# Mutations in a minibinder against pyridoxine 5'-phosphate synthase

Target, pyridoxine 5'-phosphate synthase (Bacteroidota/Chlorobiota group): MNSLLLQVMSTAIIIFDEKNTEPNAMRLSVNIDHIATLRNARNEFDPDPVEAALIAEKSGAAGIVCHLREDRRHIRDLDLERLRQAVTTKLDLEMAMTQEMQEIALKTKPELVTLVPEKREELTTEGGFDITRHYKTLAEFIKPLNDASIAVSIFIEPEQNAIDLAKKAGADIVELHTGIYSLKKTDEEREKELEKIRHAALFAKTLGLSVVAGHGLNYRNAASFSRIMQIEEVSIGHAIIARAAFTGLEAAVKEMLQLLRREA

Starting minibinder, 79 residues: MPFLRRNDEEARDLFEEAMRADLSEDLTEQGGPEALDLFSPDVDDAEVAAAHDRYDAEDLAELLEYRRMRRERRRARRR

The predicted pose of the binder on its target:
Amino acid sequence: MNSLLLQVMSTAIIIFDEKNTEPNAMRLSVNIDHIATLRNARNEFDPDPVEAALIAEKSGAAGIVCHLREDRRHIRDLDLERLRQAVTTKLDLEMAMTQEMQEIALKTKPELVTLVPEKREELTTEGGFDITRHYKTLAEFIKPLNDASIAVSIFIEPEQNAIDLAKKAGADIVELHTGIYSLKKTDEEREKELEKIRHAALFAKTLGLSVVAGHGLNYRNAASFSRIMQIEEVSIGHAIIARAAFTGLEAAVKEMLQLLRREA
Amino acid sequence: MPFLRRNDEEARDLFEEAMRADLSEDLTEQGGPEALDLFSPDVDDAEVAAAHDRYDAEDLAELLEYRRMRRERRRARRR
Repeated sequence: MNSLLLQVMSTAIIIFDEKNTEPNAMRLSVNIDHIATLRNARNEFDPDPVEAALIAEKSGAAGIVCHLREDRRHIRDLDLERLRQAVTTKLDLEMAMTQEMQEIALKTKPELVTLVPEKREELTTEGGFDITRHYKTLAEFIKPLNDASIAVSIFIEPEQNAIDLAKKAGADIVELHTGIYSLKKTDEEREKELEKIRHAALFAKTLGLSVVAGHGLNYRNAASFSRIMQIEEVSIGHAIIARAAFTGLEAAVKEMLQLLRREA
Repeated sequence: MPFLRRNDEEARDLFEEAMRADLSEDLTEQGGPEALDLFSPDVDDAEVAAAHDRYDAEDLAELLEYRRMRRERRRARRR
């Protein structure tokens, strides 16, 4: 037993190190929710979000994101069960801060849970999770997940106060909301928003948090994030699935990875 | 994956239809039936982007992508 266990642990470490040997590479997590949305609209088996996840991984994605909503509009419970069995990189379960979702996460054992708002009272004006409003219960919610070795990320505004509260509540990661950035049209406006995100990322790193970014990123705006070394990963869904309707999913994922390459 | 292959017009049609339905549901939950006005070609993209004080920024970003795809497909059909 101890010899086999040591082999399994050593193999896992080697595999992880090989996938993470490019020290300046930005990682991409692919959100496959909209594959499930398409499947649901067809009322068929295709397109299968599990098959999409496997293609995304083979194409170079470092993780798979899915959001199990209370209304199950995109992925469904069986999809999540199948994804847990199939995903080899990292499963990131986006979910609301509810007892039902906590119980599902503890059963599923994803590598990562990302807490996202689903109801209007959970939102900031900009669309991130309103951590100031919910801080008192957040630490109690996170603790059982951490005790089960599930990392926790919180989807928040790129603000120092929100980041500080996320750290104090026990988050391991902050996902900085890029929605406002994604709506800007001019280079000047985009750079202004990007600077806010860069400053927030720097602050989060001083607290020992890992930093990711997401929501609203696409093929026209994602490349700028390659310049922010404190951001380790971006999470992208809709834009990749939309592109895949033209190029196929493998090409869409590889094209996004090209945009995210860091220049030496 | 045979669905979402390169140059699959059926996949583009399904994507457009499914995303319009999904966005319509999300936006009307946030702002009632007036939210559907954001799909109108009479509302420009700057006006859509400016609505982030009322609607979730990610939903607006997805709507902008939807509107762009619609314009590109209409332009291609006229040729």

The target site combined a largely nonpolar surface (L38, H238, I241, A242, A245, F246), a smaller patch at I180 and L183, and several arginines. Binder helices 1 and 4 covered the larger surface and formed salt bridges with target R73 and R220, while the N-terminal loop lay against target P47. All gains, losses and neutral effects reported here, like the structures behind them, were computed rather than measured. Each mutant was compared with the reference, the best design up to that point.

(1) Introduced into the starting design, D8L, R12W, L14Q and E25K produced a large loss in predicted binding. Binder R12 had hydrogen-bonded to the backbone of target A245, and binder E25 had paired with target R73; D8 and L14 had made only marginal contact. The mutant could not be placed reliably. Loss of the arginine and a lysine facing target R73 were both plausible causes.

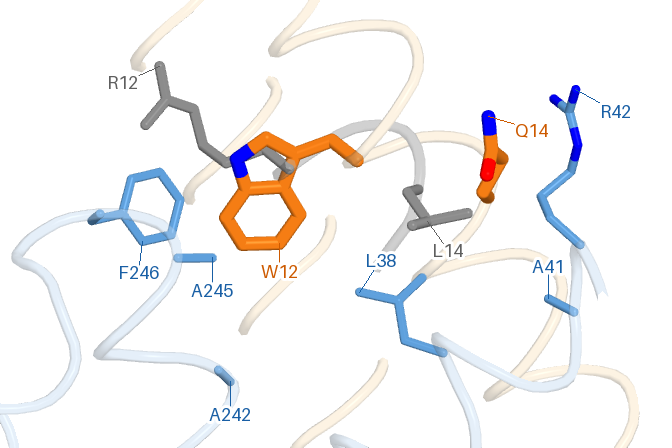
R12W and L14Q near target L38, R42, A245 and F246, with old side chains gray, new ones orange and target residues blue. Here and below, any dashes link polar atoms that lie close in one sampled model; a bond that most other predictions lack is treated as absent in the text.

(2) For P2R, R5D, A46D and A76L, the predicted binding outlook was positive. Where neither alanine had made steady contact, binder D46 formed a salt bridge with target K185 and binder L76 packed against target F246. Binder R2 only grazed the target, and D5 made no lasting contact. The added charge pair and nonpolar contact offered the likeliest explanation, and all four mutations entered the reference.

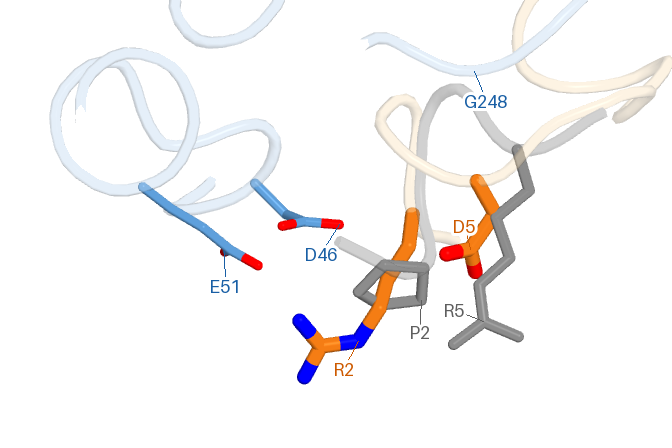
R5D and P2R with target D46, E51 and G248.

(3) The E62Q, E72R mutant was predicted to bind about as well as the reference. Binder residue 62 still lay against target H238, and residue 72 against target F246. Both contacts survived a change of charge, suggesting that they relied mainly on side-chain packing. The reference was unchanged.

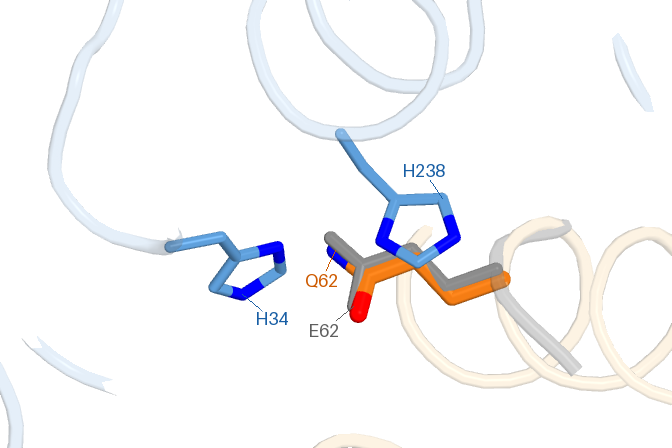
E62Q beside target H34 and H238.

(4) With D5Y, D26W, D46W and E65I, computed binding came out far weaker than for the reference. Binder D26, D46 and E65 had formed salt bridges with target R73, K185 and R220, respectively, whereas D5 had no stable partner. No dependable complex emerged, possibly because three acids facing basic residues were exchanged at once for hydrophobic side chains.

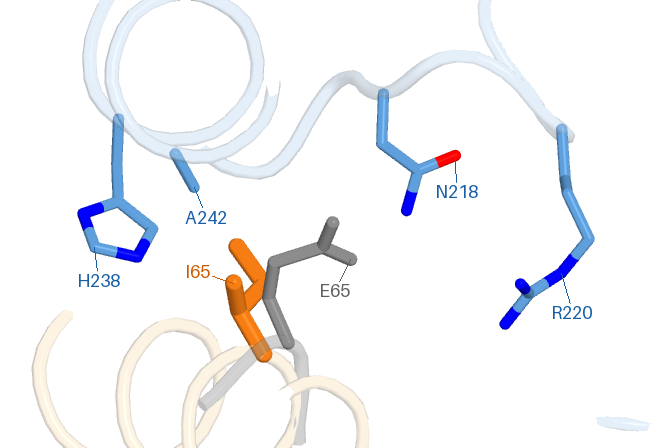
E65I among target N218, R220, H238 and A242.

(5) Relative to the reference, the F15Y, E72R mutant was predicted to bind better. Binder Y15 kept an aromatic ring against target H238 and A242 and added a hydrogen bond to H238. Binder R72 stayed on target F246 despite the like charge of nearby R243, and binder E17 gained a salt bridge with target R42. Since E72R had also appeared in the neutral mutant 3, the tyrosine hydroxyl seemed the likelier contributor, though it was not tested alone. Both mutations were carried forward.

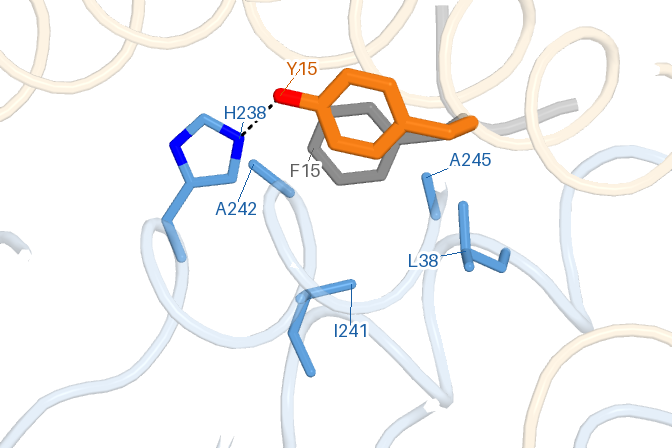
F15Y with target L38, H238, I241, A242 and A245.

(6) Introduced into the reference, L4R and A49D caused a large drop in predicted binding. Binder L4 had nestled among target I35, P47, E51, A52 and I55, its backbone hydrogen-bonded to that of L249. Binder A49 had only brushed target L183. The mutant had no reliable binding mode; a charged arginine probably suited the mostly nonpolar pocket poorly, even with target E51 nearby.

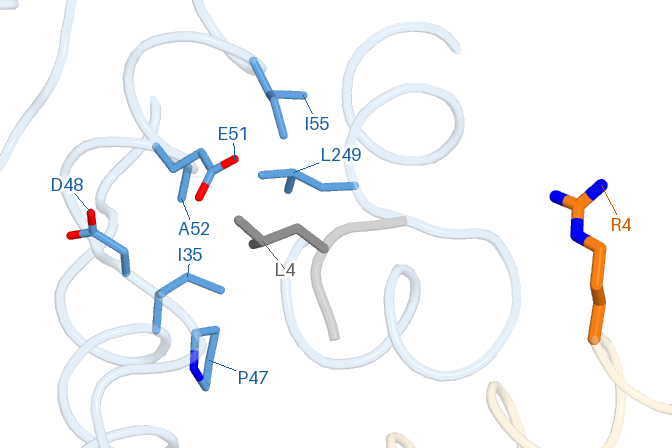
L4R laid onto the earlier design's pose, with target I35, P47, E51, A52, I55 and L249.

(7) For D22K with E25W, the computed binding outlook was neutral. Both salt bridges from these positions to target R73 disappeared, but binder K22 lay against target T37 and H74, and W25 against R73. This packing may have offset the lost charge pairs, and the binder still carried the neighboring acid D26. Neither mutation was kept.

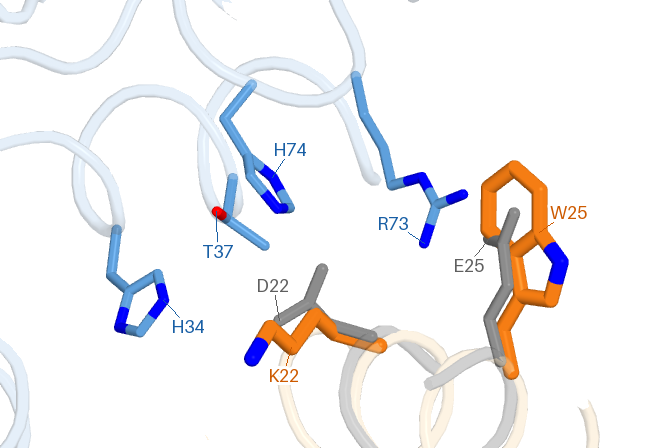
D22K and E25W near target H34, T37, R73 and H74.

(8) The N7K, L60V mutant was expected to bind far less avidly than the reference. Binder N7 had hydrogen-bonded to the backbone of target F246 and touched both F246 and T247; lysine kept only the T247 contact. Binder V60 still reached target L183, but binder F3 lost its packing against target I35, I241 and A244. A disturbed N-terminal loop was therefore a plausible cause.

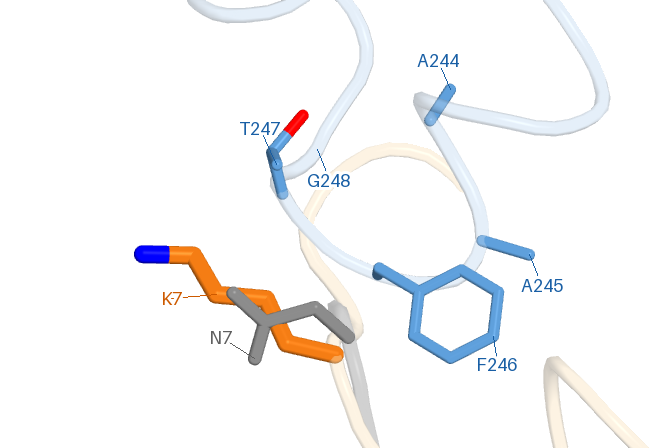
N7K alongside target A244 through G248.

(9) With Y15F and E62F, modelled binding came out much weaker than for the reference. Binder F15 remained against target H238 but could not hydrogen-bond to it, and the salt bridge between binder E17 and target R42 was lost. Binder F62 touched target H34 as well as H238. The result agreed with a role for the tyrosine hydroxyl, although the bulky ring at position 62 could also have been responsible.

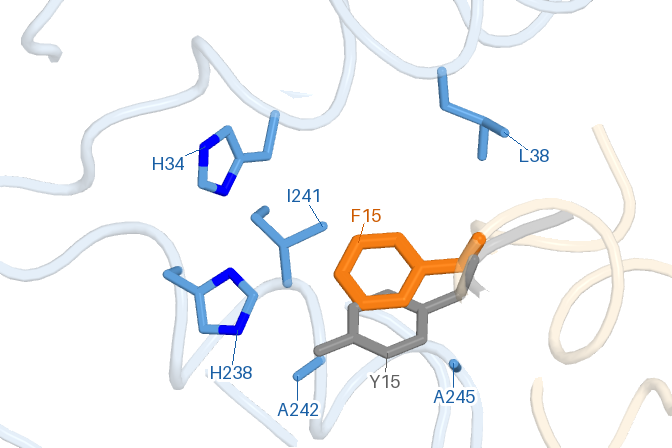
Y15F with target H34, L38, H238, I241 and A242.

(10) Relative to the reference, the L14E, R72A mutant was predicted to bind far worse. Binder E14 gained a salt bridge with target R42 but gave up the leucine's contact with target L38, and A72 no longer reached target F246. Binder L4 also lost contact with target P47, E51 and A52. One new charge pair apparently could not replace this much packing.

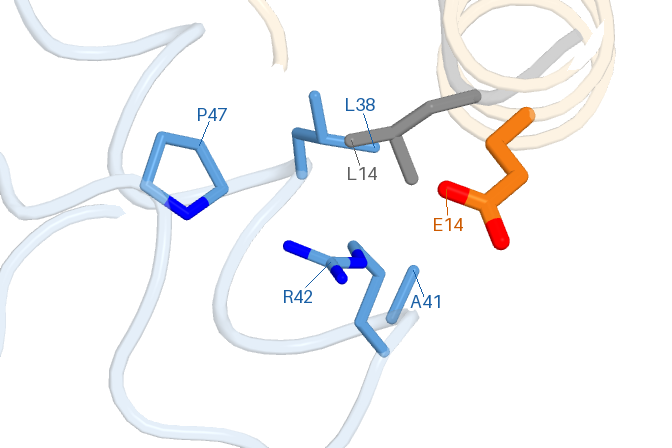
L14E near target L38, A41, R42 and P47.

(11) Introduced together, R2P, N7D, H52R and R72E produced a large loss in computed binding. In the reference, binder R2 had paired with target E44, N7 and R72 had engaged target F246, and H52 had rested on target I180 and L183. Placing arginine on that nonpolar patch may have been costly, but with four mutations and no trustworthy complex, the cause remained unresolved.

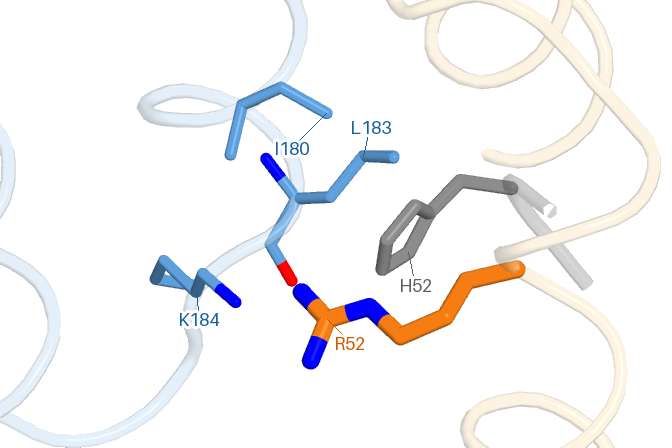
H52R laid onto the earlier design's pose, with target I180, L183 and K184.

(12) For R12H with E62Q, the predicted binding outlook was strongly negative. Binder H12 kept the arginine's contacts with target A245 and F246, and Q62 added a backbone hydrogen bond to target H238, so the local contacts did not explain the loss. Elsewhere, packing was lost between binder Y15 and target H238, and between binder N7 and target T247. Mutant 3 had tolerated E62Q, which cast suspicion on R12H, although that design lacked Y15.

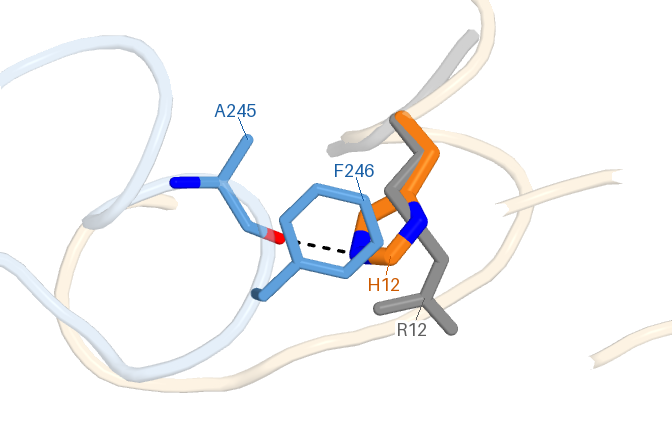
R12H beside target A245 and F246.

(13) The R2L, E17Y mutant was predicted to bind much less avidly than the reference. Binder L2 traded a salt bridge with target E44 for packing against target E51 and I55, while Y17 lost the bridge to target R42 and found no other partner. Binder L4 lost contact with target I35, P47 and E51, suggesting that the new leucine competed for the same surface.

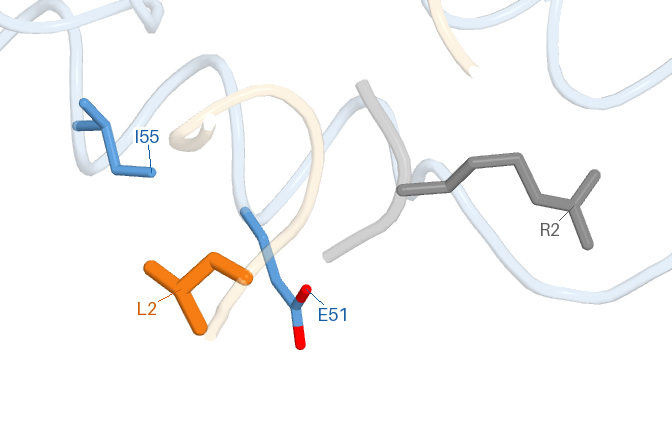
R2L with target E51 and I55, the old binder laid onto the new pose.

(14) With D13I and D26T, predicted binding came out far weaker than for the reference. Binder T26 made a hydrogen bond to target R73 in place of a salt bridge, and position 13 lost its glancing contact with target R42. The hydrogen bond from binder R12 to target A245 also disappeared. Removing two acids near target arginines may have loosened helix 1.

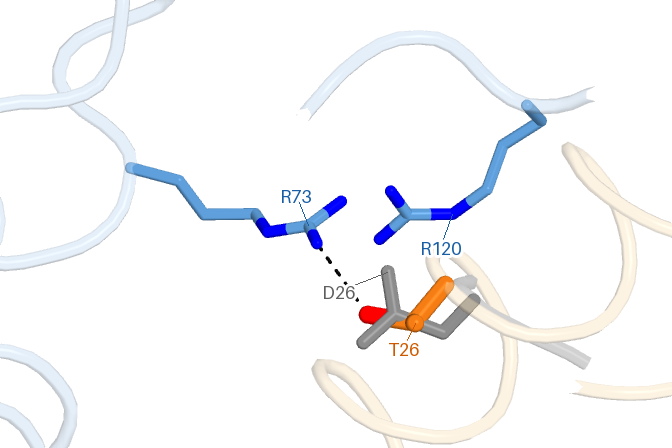
D26T near target R73 and R120.

(15) Relative to the reference, the R6G, M69F mutant was expected to bind better. Binder M69 had touched only target F246, whereas F69 also covered A242 and A245. Binder G6 made only light contact, but neighboring N7 exchanged its packing for backbone-to-backbone hydrogen bonds with target A245 and F246. The ring plausibly suited the small alanines, and glycine may have let the loop settle. Both mutations were kept, their contributions unseparated.

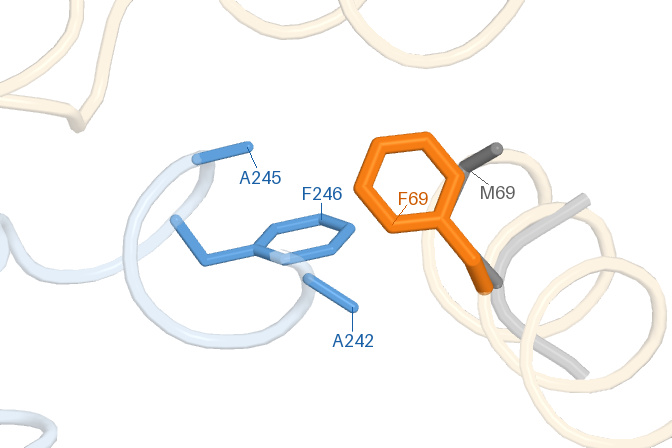
M69F with target A242, A245 and F246.

Mutant 15 was the best design overall and was predicted to bind far better than the start, with a confidently modelled interface. It carried P2R, R5D, R6G, F15Y, A46D, M69F, E72R and A76L.

Final sequence: MRFLDGNDEEARDLYEEAMRADLSEDLTEQGGPEALDLFSPDVDDDEVAAAHDRYDAEDLAELLEYRRFRRRRRRLRRR

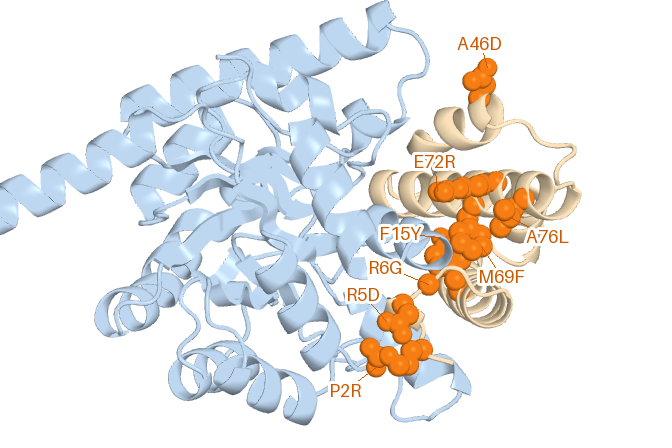
The final complex, with the target pale blue, the binder pale orange and side chains that differ from the start as orange spheres.

The predictions favored broad coverage of the target surface from H238 to F246. On the binder, this meant an aromatic residue able to hydrogen-bond at position 15, phenylalanine at 69, long side chains at 72 and 76, and arginine at 12. They also favored nonpolar F3, L4 and L14 against the target region around L38 and P47, with glycine at 6 and asparagine at 7 beside the target backbone. Around this core, the preferred designs placed acids at binder positions 17, 26 and 46, opposite target R42, R73 and K185. Binder positions 22 and 25 tolerated joint replacement.

The predictions disfavored mutants that put charge at binder positions 4, 7, 14 or 52, replaced R12, shortened residue 72 or removed the acids at 17 or 26. Because every mutant combined several mutations, these preferences remained inferences. A new local contact was not enough where established packing and hydrogen bonds were widely disturbed.